Editing an antibody Fv against a bacterial cytoplasmic protein

The starting design is an antibody Fv that meets its target, a bacterial cytoplasmic protein or possibly one domain of it, with both chains. All structures and effects described here come from computation, and none from experiment.

Target sequence: MPDYIDAHEFSSNHKEQLSKDKICGCFYCLKIYNPNEIEEWIKDINGTAICPYCGIDSVIGESSGYSITVEFLSKMKKYWF

Starting design: VH: EVQLVESGGGLVQPGGSLRLSCAASGFTLRYYRMDWVRQAPGKGLEWVADVQTVNDKIIYNQRFKGRFTLSVDRSKNTLYLQMNSLRAEDTAVYYCARSYKSLRYLFYWGQGTLVTVSS VL: DIQMTQSPSSLSASVGDRVTITCKASQDVRFLLAWYQQKPGKAPKLLIYSAKYLATGVPSRFSGSGSGTDFTLTISSLQPEDFATYYCQQLLKSPYTFGQGTKVEIK

Backbone model:
């Protein structure tokens, strides 16, 4: 089972988790940054981050348990985009 | 407020063509996934195609590839479906839908436009 | 293509009943499953996404469960406005196929 398919579950409804993280990344633009840079959130049940660099709701944080690296994010991009 | 308004449906003879439009308002297409879904009278839903407007990547249900072409005009905030070589079985209500940016679930739907293919 | 099979194809129920609709995928679709409600003459409305999350504005009497190949939509106490046709859709692999639908009718 490819990890980068399952990891997508942790890219929505994750405002609380991201608030505790120091590292997150966007699997569209591949930038890695501190979640405190996130300014915009989709108003769904639990809050979904919008990447401040590309405007896509494709942000995953370290609390997901997945590696936040350009390599991993690139695999996610290839499958999801 | 997000709105999707389909138009361009109507009566067409077999072998004919139609171009459907989906005018979007309340958001900019660039960062969203947009879909066409159809429903024959009294039947279920059938996914036709989608586009990732950020990179213009289009994925078709293979049964429609070659006959149906999806396109986007960002300046008009409008999604199109060009339908060629129409057959009676293409008779359906055609819906335009939008997902969230990275998610594929169809959160917003238009009211649909009816295409009738009949002699 | 991944086939989505709903059960039952139709059911009759009374207001207040607990209703359960199932959706079975021909292949593992993980959590990538949506449920839609459609009333006659209207566009579908998203109820559940990612198998278990309620879409905005959906009443809490609706719930979704399951993963992999077996999924369930539950209405804990059926209301008059819930008489509709329900569809599941898998979103793992194109074509993103729907189930055949389950019509819920008033008894």
């Amino acid at each position: 089972m490819p990890d980068y398919i399952d990891a997508h579950e942790f890219s929505s409804n994750h405002k609380e988790q991201l608030s505790k993280d120091k590292i997150c990344g966007c699997f569209y633009c591949l930038k890695i940054y501190n979640p405190n840079e996130i300014e915009e959130w989709i108003k769904d049940i639990n809050g979904t981050a919008i990447c401040p660099y590309c405007g896509i709701d494709s942000v995953i944080g370290e609390s997901s348990g997945y590696s936040i690296t350009v390599e991993f994010l690139s695999k996610m991009k290839k499958y999801w985009f | 407020e997000v709105q999707l308004v389909e138009s361009g449906g109507g009566l067409v003879q077999p072998g004919g063509s139609l171009r459907l439009s989906c005018a979007a308002s309340g958001f900019t297409l660039r960062y969203y996934r947009m879909d066409w879904v159809r429903q024959a009278p009294g039947k279920g839903l059938e996914w036709v195609a989608d586009v990732q407007t950020v990179n213009d990547k289009i994925i078709y249900n293979q049964r429609f590839k070659g006959r149906f072409t999806l396109s986007v005009d960002r300046s008009k905030n409008t999604l199109y479906l060009q339908m060629n070589s129409l057959r009676a079985e293409d008779t359906a209500v055609y819906y335009c839908a939008r997902s969230y940016k990275s998610l594929r679930y169809l959160f917003y739907w238009g009211q649909g436009t009816l295409v009738t293919v009949s002699s | 293509d991944i086939q989505m099979t709903q059960s039952p194809s139709s059911l009759s129920a009374s207001v207040g009943d607990r209703v359960t609709i199932t959706c079975k995928a021909s292949q593992d679709v993980r959590f990538l499953l949506a449920w839609y409600q459609q009333k006659p003459g209207k566009a579908p409305k998203l109820l559940i996404y990612s198998a278990k999350y309620l879409a905005t504005g959906v009443p809490s009497r609706f719930s979704g469960s399951g993963s992999g190949t077996d999924f369930t939509l539950t209405i804990s106490s059926l209301q008059p406005e819930d008489f509709a046709t329900y569809y599941c859709q898998q979103l793992l692999k194109s074509p993103y196929t729907f189930g055949q639908g389950t019509k819920v009718e008033i008894k």

Residues are numbered sequentially along each chain shown. Antibody residues are marked heavy-chain or light-chain, and all others belong to the target.

CDR-H3 lies along the target's loops: heavy-chain Y100 rests on I42, heavy-chain K101 and S102 hydrogen-bond to D57, and heavy-chain R104 reaches the helical W80. In CDR-H2, heavy-chain Q52 and K57 hydrogen-bond to the backbone of F81, while heavy-chain V54 meets Y28. Light-chain R30 and F31 cover M1 and the helix bearing D6, H8 and E9. Light-chain L32 touches W80, and light-chain Y49 hydrogen-bonds to N13.

Design 1. Problem: What follows from heavy-chain Y100→L together with light-chain Y49→R and L54→V? Solution: The combination is predicted to weaken binding, and the starting design is kept. Heavy-chain Y100 rests on I42 beforehand, light-chain Y49 bonds to N13 from the framework, and light-chain L54 grazes I45 from CDR-L2. The variant cannot be placed reliably, so its contacts are unknown. Removing both tyrosines may matter, but no edit can be singled out.

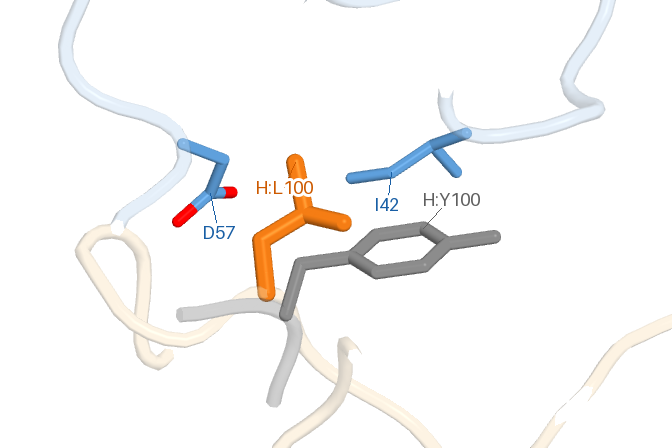
Heavy-chain Y100→L near I42 and D57, with the old side chain gray, the new one orange and target residues blue. Only one of the repeated predictions is pictured each time, with dashes for its possible hydrogen bonds; some don't hold up in repeat predictions, and the text doesn't count them.

Design 2. Problem: How do heavy-chain Y31→N and R104→K fare alongside light-chain R30→Y? Solution: They are expected to enhance affinity, and all three carry forward in the best design so far. Light-chain Y30 gives up the arginine's salt bridge with D6 but spreads from M1 onto P2 and I5, a nonpolar patch that plausibly suits a ring. Heavy-chain N31 brushes C54 and G55 from CDR-H1, where tyrosine makes no steady contact, and heavy-chain K104 stays against W80. The pose shifts and light-chain F31 also reaches M1, so the credit belongs to the set.

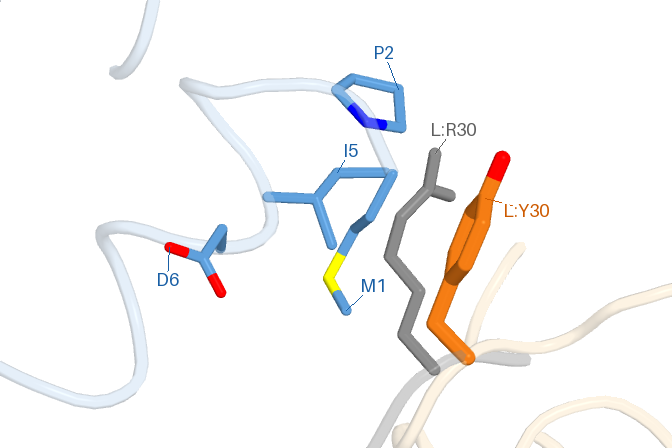
Light-chain R30→Y with M1, P2, I5 and D6.

Design 3. Problem: What happens with heavy-chain K57→F plus light-chain Y30→E and T56→Y? Solution: This is expected to be a much weaker binder than design 2, which stays. No dependable pose emerges. Phenylalanine cannot make the hydrogen bond from heavy-chain K57 to F81, and light-chain E30 would put a negative charge on the M1, P2 and I5 patch, near the acidic D6. Either could contribute, as could light-chain Y56, although the threonine it replaces has no steady contact.

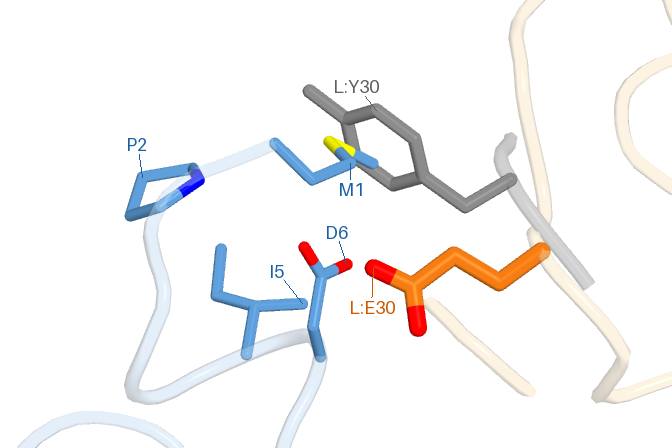
Light-chain Y30→E with M1, P2, I5 and D6.

Design 4. Problem: What does heavy-chain L103→P do within CDR-H3? Solution: The calculation disfavors it, and leucine stays. Leucine sits against H8, whereas proline only skims H8 and W80. Light-chain L32 gains Y79, but hydrogen bonds from heavy-chain R33 to the W80 backbone and from heavy-chain S102 to the D57 backbone disappear. Proline restricts the backbone and has no amide hydrogen, so it may disturb how the loop meets the target.

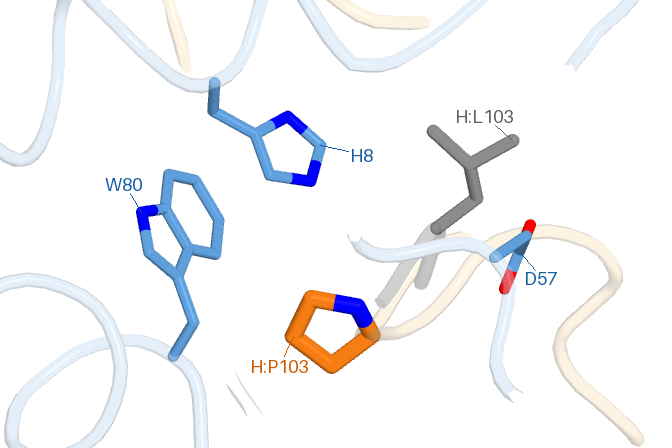
Heavy-chain L103→P with H8, D57 and W80.

Design 5. Problem: What is the effect of heavy-chain K57→S alone in CDR-H2? Solution: It is predicted to weaken binding greatly and is dropped. Lysine hydrogen-bonds to the backbone of F81, the last residue of the target chain shown, while the serine variant has no trustworthy pose. Serine is probably too short to make that bond, though the missing pose leaves the cause uncertain.

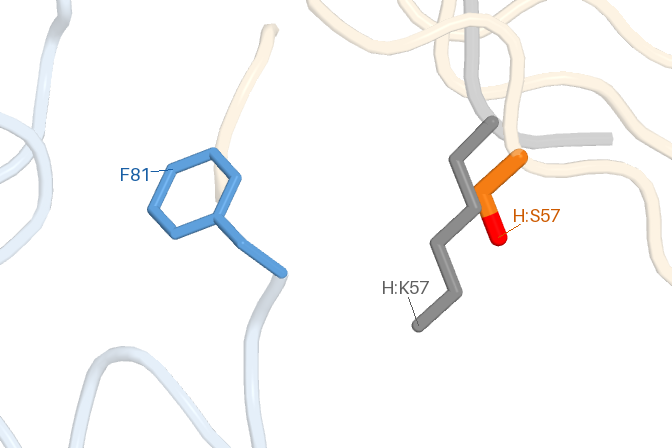
Heavy-chain K57→S beside F81.

Design 6. Problem: Where do heavy-chain V54→I, N55→S and S102→R lead? Solution: Together they are expected to reduce affinity sharply, so design 2 remains. In that design, heavy-chain V54 lies against Y28 and I56, and heavy-chain N55 lightly touches Y28 and F81. Heavy-chain S102 nestles by F27, hydrogen-bonding to H8 and D57. A long, charged arginine may fit poorly there despite the nearby aspartate, but without a reliable pose its effect cannot be separated from the CDR-H2 edits.

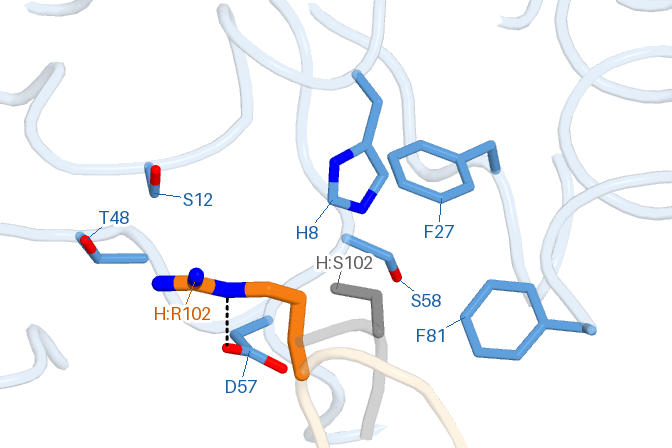
Heavy-chain S102→R among H8, S12, F27, D57 and F81.

Design 7. Problem: How does heavy-chain Q52→L in CDR-H2 compare? Solution: A weaker binder is expected, and glutamine is retained. Both side chains lie against F81, but only glutamine can hydrogen-bond to its backbone. Heavy-chain R33 and K104 also lose their contacts with W80. In this pose, the amide seems to help hold the end of the target chain in place.

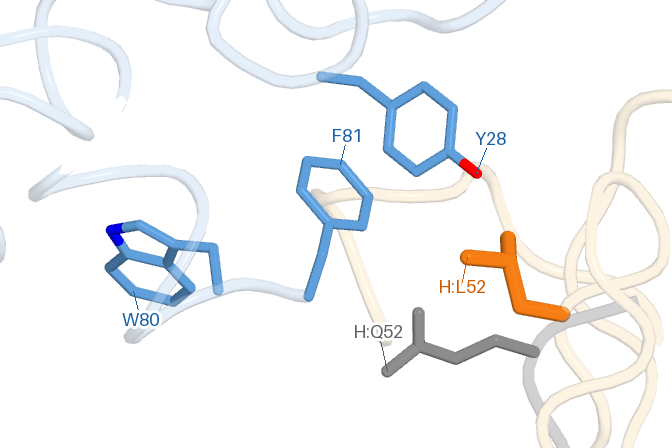
Heavy-chain Q52→L with Y28, W80 and F81.

Design 8. Problem: What comes of heavy-chain Y100→V on its own? Solution: The edit is strongly disfavored by the calculation and is left behind. Tyrosine spans I42 and D57, and with valine the complex cannot be modelled with confidence. A short, branched side chain probably lacks the reach for this site, however well its nonpolar character matches I42.

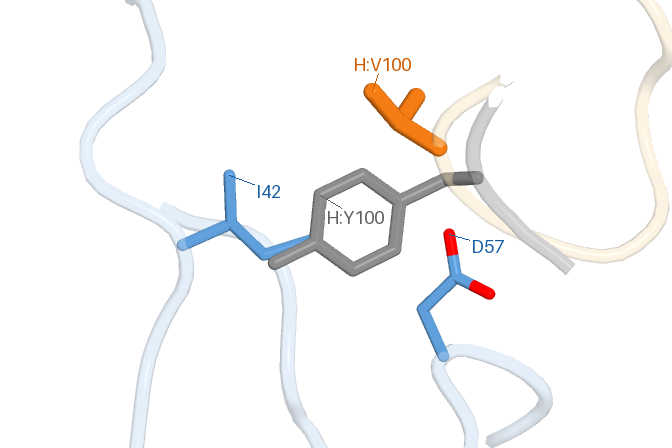
Heavy-chain Y100→V, laid onto the earlier design's pose, with I42 and D57.

Design 9. Problem: And what of heavy-chain Y100→R? Solution: Predicted binding is about unchanged, so design 2 keeps its place. Arginine preserves the contact with I42 and trades the one with D57 for a salt bridge to D44, while heavy-chain S102 settles against D57. An aromatic ring is apparently dispensable here. Length and a polar tip, which arginine and tyrosine share, may be what counts.

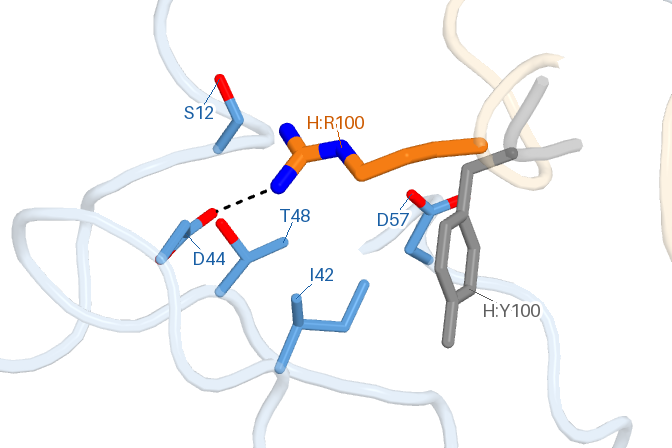
Heavy-chain Y100→R with I42, D44 and D57.

Design 10. Problem: What does light-chain Y53→K bring to CDR-L2? Solution: The calculation is essentially indifferent, and tyrosine stays. Its hydrogen bond with the helical E9 becomes a salt bridge, and heavy-chain K101 gains I42. Meanwhile heavy-chain S102 loses hydrogen bonds to D57, and light-chain L32 leaves W80. The gains and losses may simply cancel.

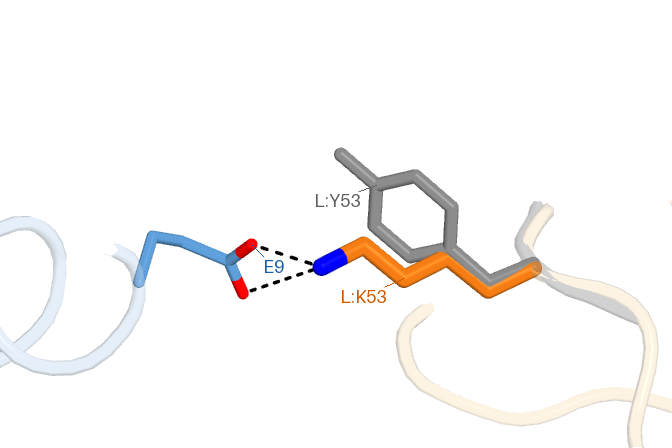
Light-chain Y53→K beside E9, with the old binder laid onto the new pose.

Design 11. Problem: What results from heavy-chain Y100→T with light-chain Y53→F and L54→R? Solution: Affinity is expected to fall steeply, and none of these edits is kept. No convincing pose is found. Threonine, like valine, may be too short to replace heavy-chain Y100 across I42 and D57. Light-chain F53 lacks the hydroxyl that bonds to E9, and light-chain R54 adds charge where leucine has no steady contact. Their individual shares are unknown.

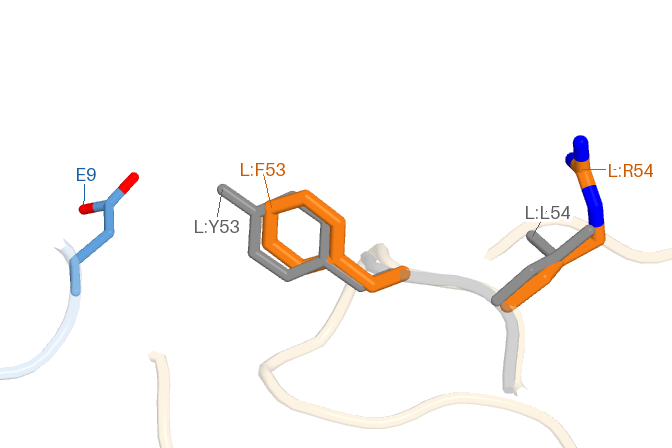
Light-chain Y53→F and L54→R, laid onto the earlier design's pose, with E9.

Design 12. Problem: How does heavy-chain Y100→F behave with light-chain Y30→F and L54→M? Solution: The set is predicted to weaken binding severely, leaving design 2 in place. The edits look mild: hydroxyls vanish from the rings facing I42 and D57 and the M1 patch, and a leucine without steady contact becomes methionine. Yet the variant has no reliable pose. This fits a need for a polar tip at heavy-chain position 100, but the earlier contacts do not explain so large a change.

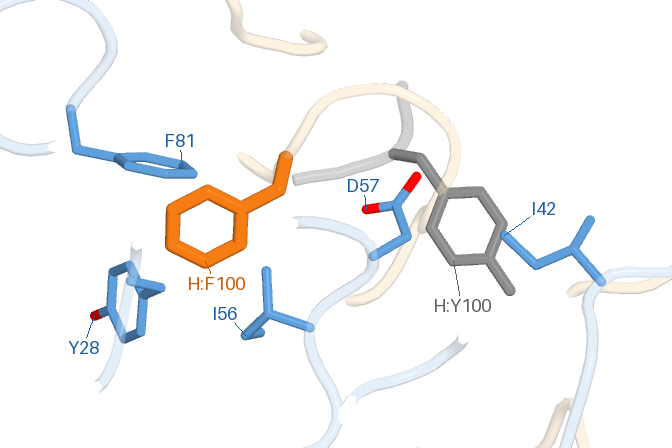
Heavy-chain Y100→F with Y28, I42, I56, D57 and F81.

Design 13. Problem: What do heavy-chain K57→L, K101→I and S102→F accomplish together? Solution: They are predicted to strengthen binding, giving a new best design so far. Heavy-chain I101 gives up the lysine's hydrogen bond to G55, stays against I56 and bonds through its backbone to D57. Heavy-chain F102 loses the serine's side-chain bonds but keeps a backbone bond to D57 and contacts H8, F27, W80 and F81. As the pose shifts, heavy-chain L103 gains S12 and its own backbone bond to D57, and heavy-chain N31 settles on G55. Heavy-chain L57 has no steady contact, and heavy-chain Q52 and R33 release F81 and W80. Closer CDR-H3 contact may make those bonds dispensable.

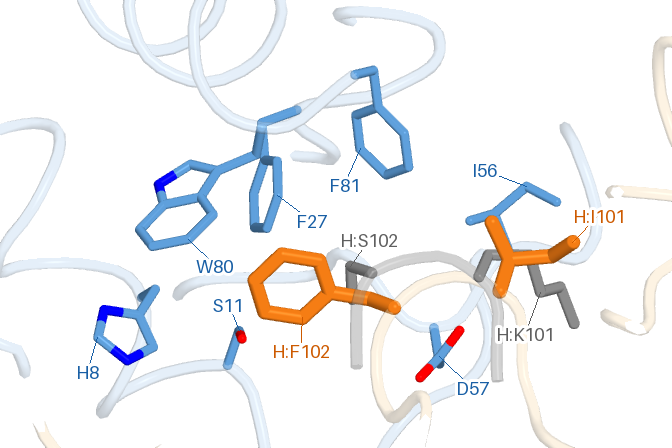
Heavy-chain S102→F and K101→I with H8, F27, I56, D57, W80 and F81.

Design 14. Problem: What is the result of light-chain F31→V, Y53→S and L92→K? Solution: The calculation disfavors them, and design 13 stands. Light-chain V31 loses the ring's contact with E9, and light-chain K92 loses the leucine's faint touch on W80. Light-chain S53 meets D44 and the I45 backbone instead of N13. In the shifted pose, heavy-chain N31 and V54 gain contacts, but light-chain Y30 leaves I5, light-chain L32 leaves W80 and heavy-chain L103 leaves S12. Poorer coverage of the helices is a plausible cause.

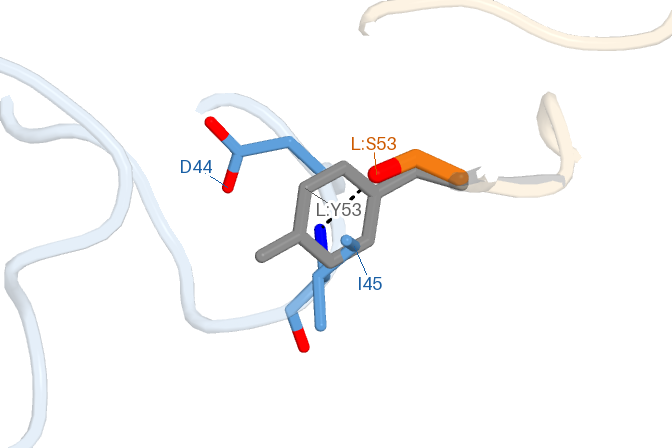
Light-chain Y53→S with D44 and I45, with the old binder laid onto the new pose.

Design 15. Problem: What happens when heavy-chain F102→S restores the original residue? Solution: This is expected to be a stronger binder than design 13, and it is kept. Serine gives up the ring's contacts with F27, W80 and F81, stays on D57 with the backbone bond intact, and hydrogen-bonds to H8. Heavy-chain V54 also regains Y28. A small polar residue seems to suit this spot better, so the gain over design 2 rests on heavy-chain K57→L and K101→I, whose separate effects remain untested.

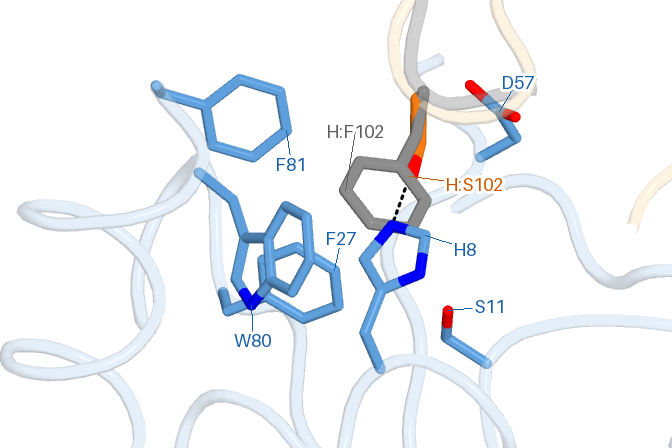
Heavy-chain F102→S with H8, F27, D57, W80 and F81.

Design 15 is the best overall, with a confidently modelled interface and far stronger predicted binding than the start. It carries heavy-chain Y31→N, K57→L, K101→I and R104→K, and light-chain R30→Y.

Final design: VH: EVQLVESGGGLVQPGGSLRLSCAASGFTLRNYRMDWVRQAPGKGLEWVADVQTVNDLIIYNQRFKGRFTLSVDRSKNTLYLQMNSLRAEDTAVYYCARSYISLKYLFYWGQGTLVTVSS VL: DIQMTQSPSSLSASVGDRVTITCKASQDVYFLLAWYQQKPGKAPKLLIYSAKYLATGVPSRFSGSGSGTDFTLTISSLQPEDFATYYCQQLLKSPYTFGQGTKVEIK

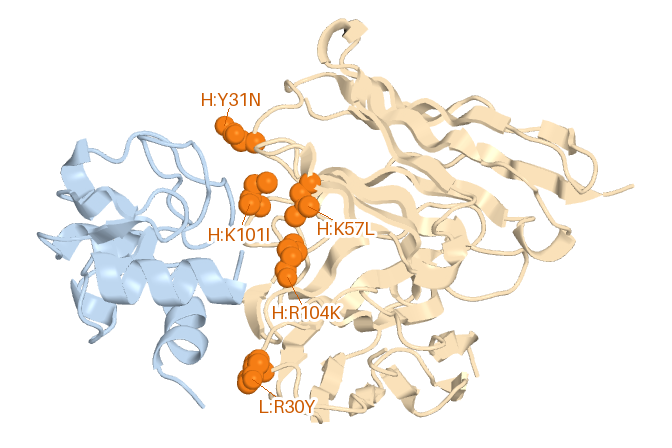
The final complex, with the target pale blue, the binder pale orange and the side chains that differ from the start as orange spheres.

For this target, the predictions favor a CDR-H3 whose backbone bonds to D57 through heavy-chain positions 101 to 103. Its preferred side chains are a long, polar-tipped tyrosine or arginine at 100 against I42, a nonpolar isoleucine at 101 against I56 and F81, a small serine at 102 beside H8, and leucine at 103. Heavy-chain N31 and V54 cover G55, I56 and Y28.

The favored light chain offers rings at positions 30 and 31 to M1, I5, H8 and E9, and leucines at 32 and 92 to W80. Light-chain Y49 bonds to N13 and D44, and light-chain K52 pairs with E9, although several of these residues are never varied alone.

The calculations argue against a short side chain at heavy-chain position 100 and proline at 103. They also caution against heavy-chain Q52→L or K57→S while those residues hold F81. Neither an added salt bridge nor a larger contacting ring guarantees better predicted binding.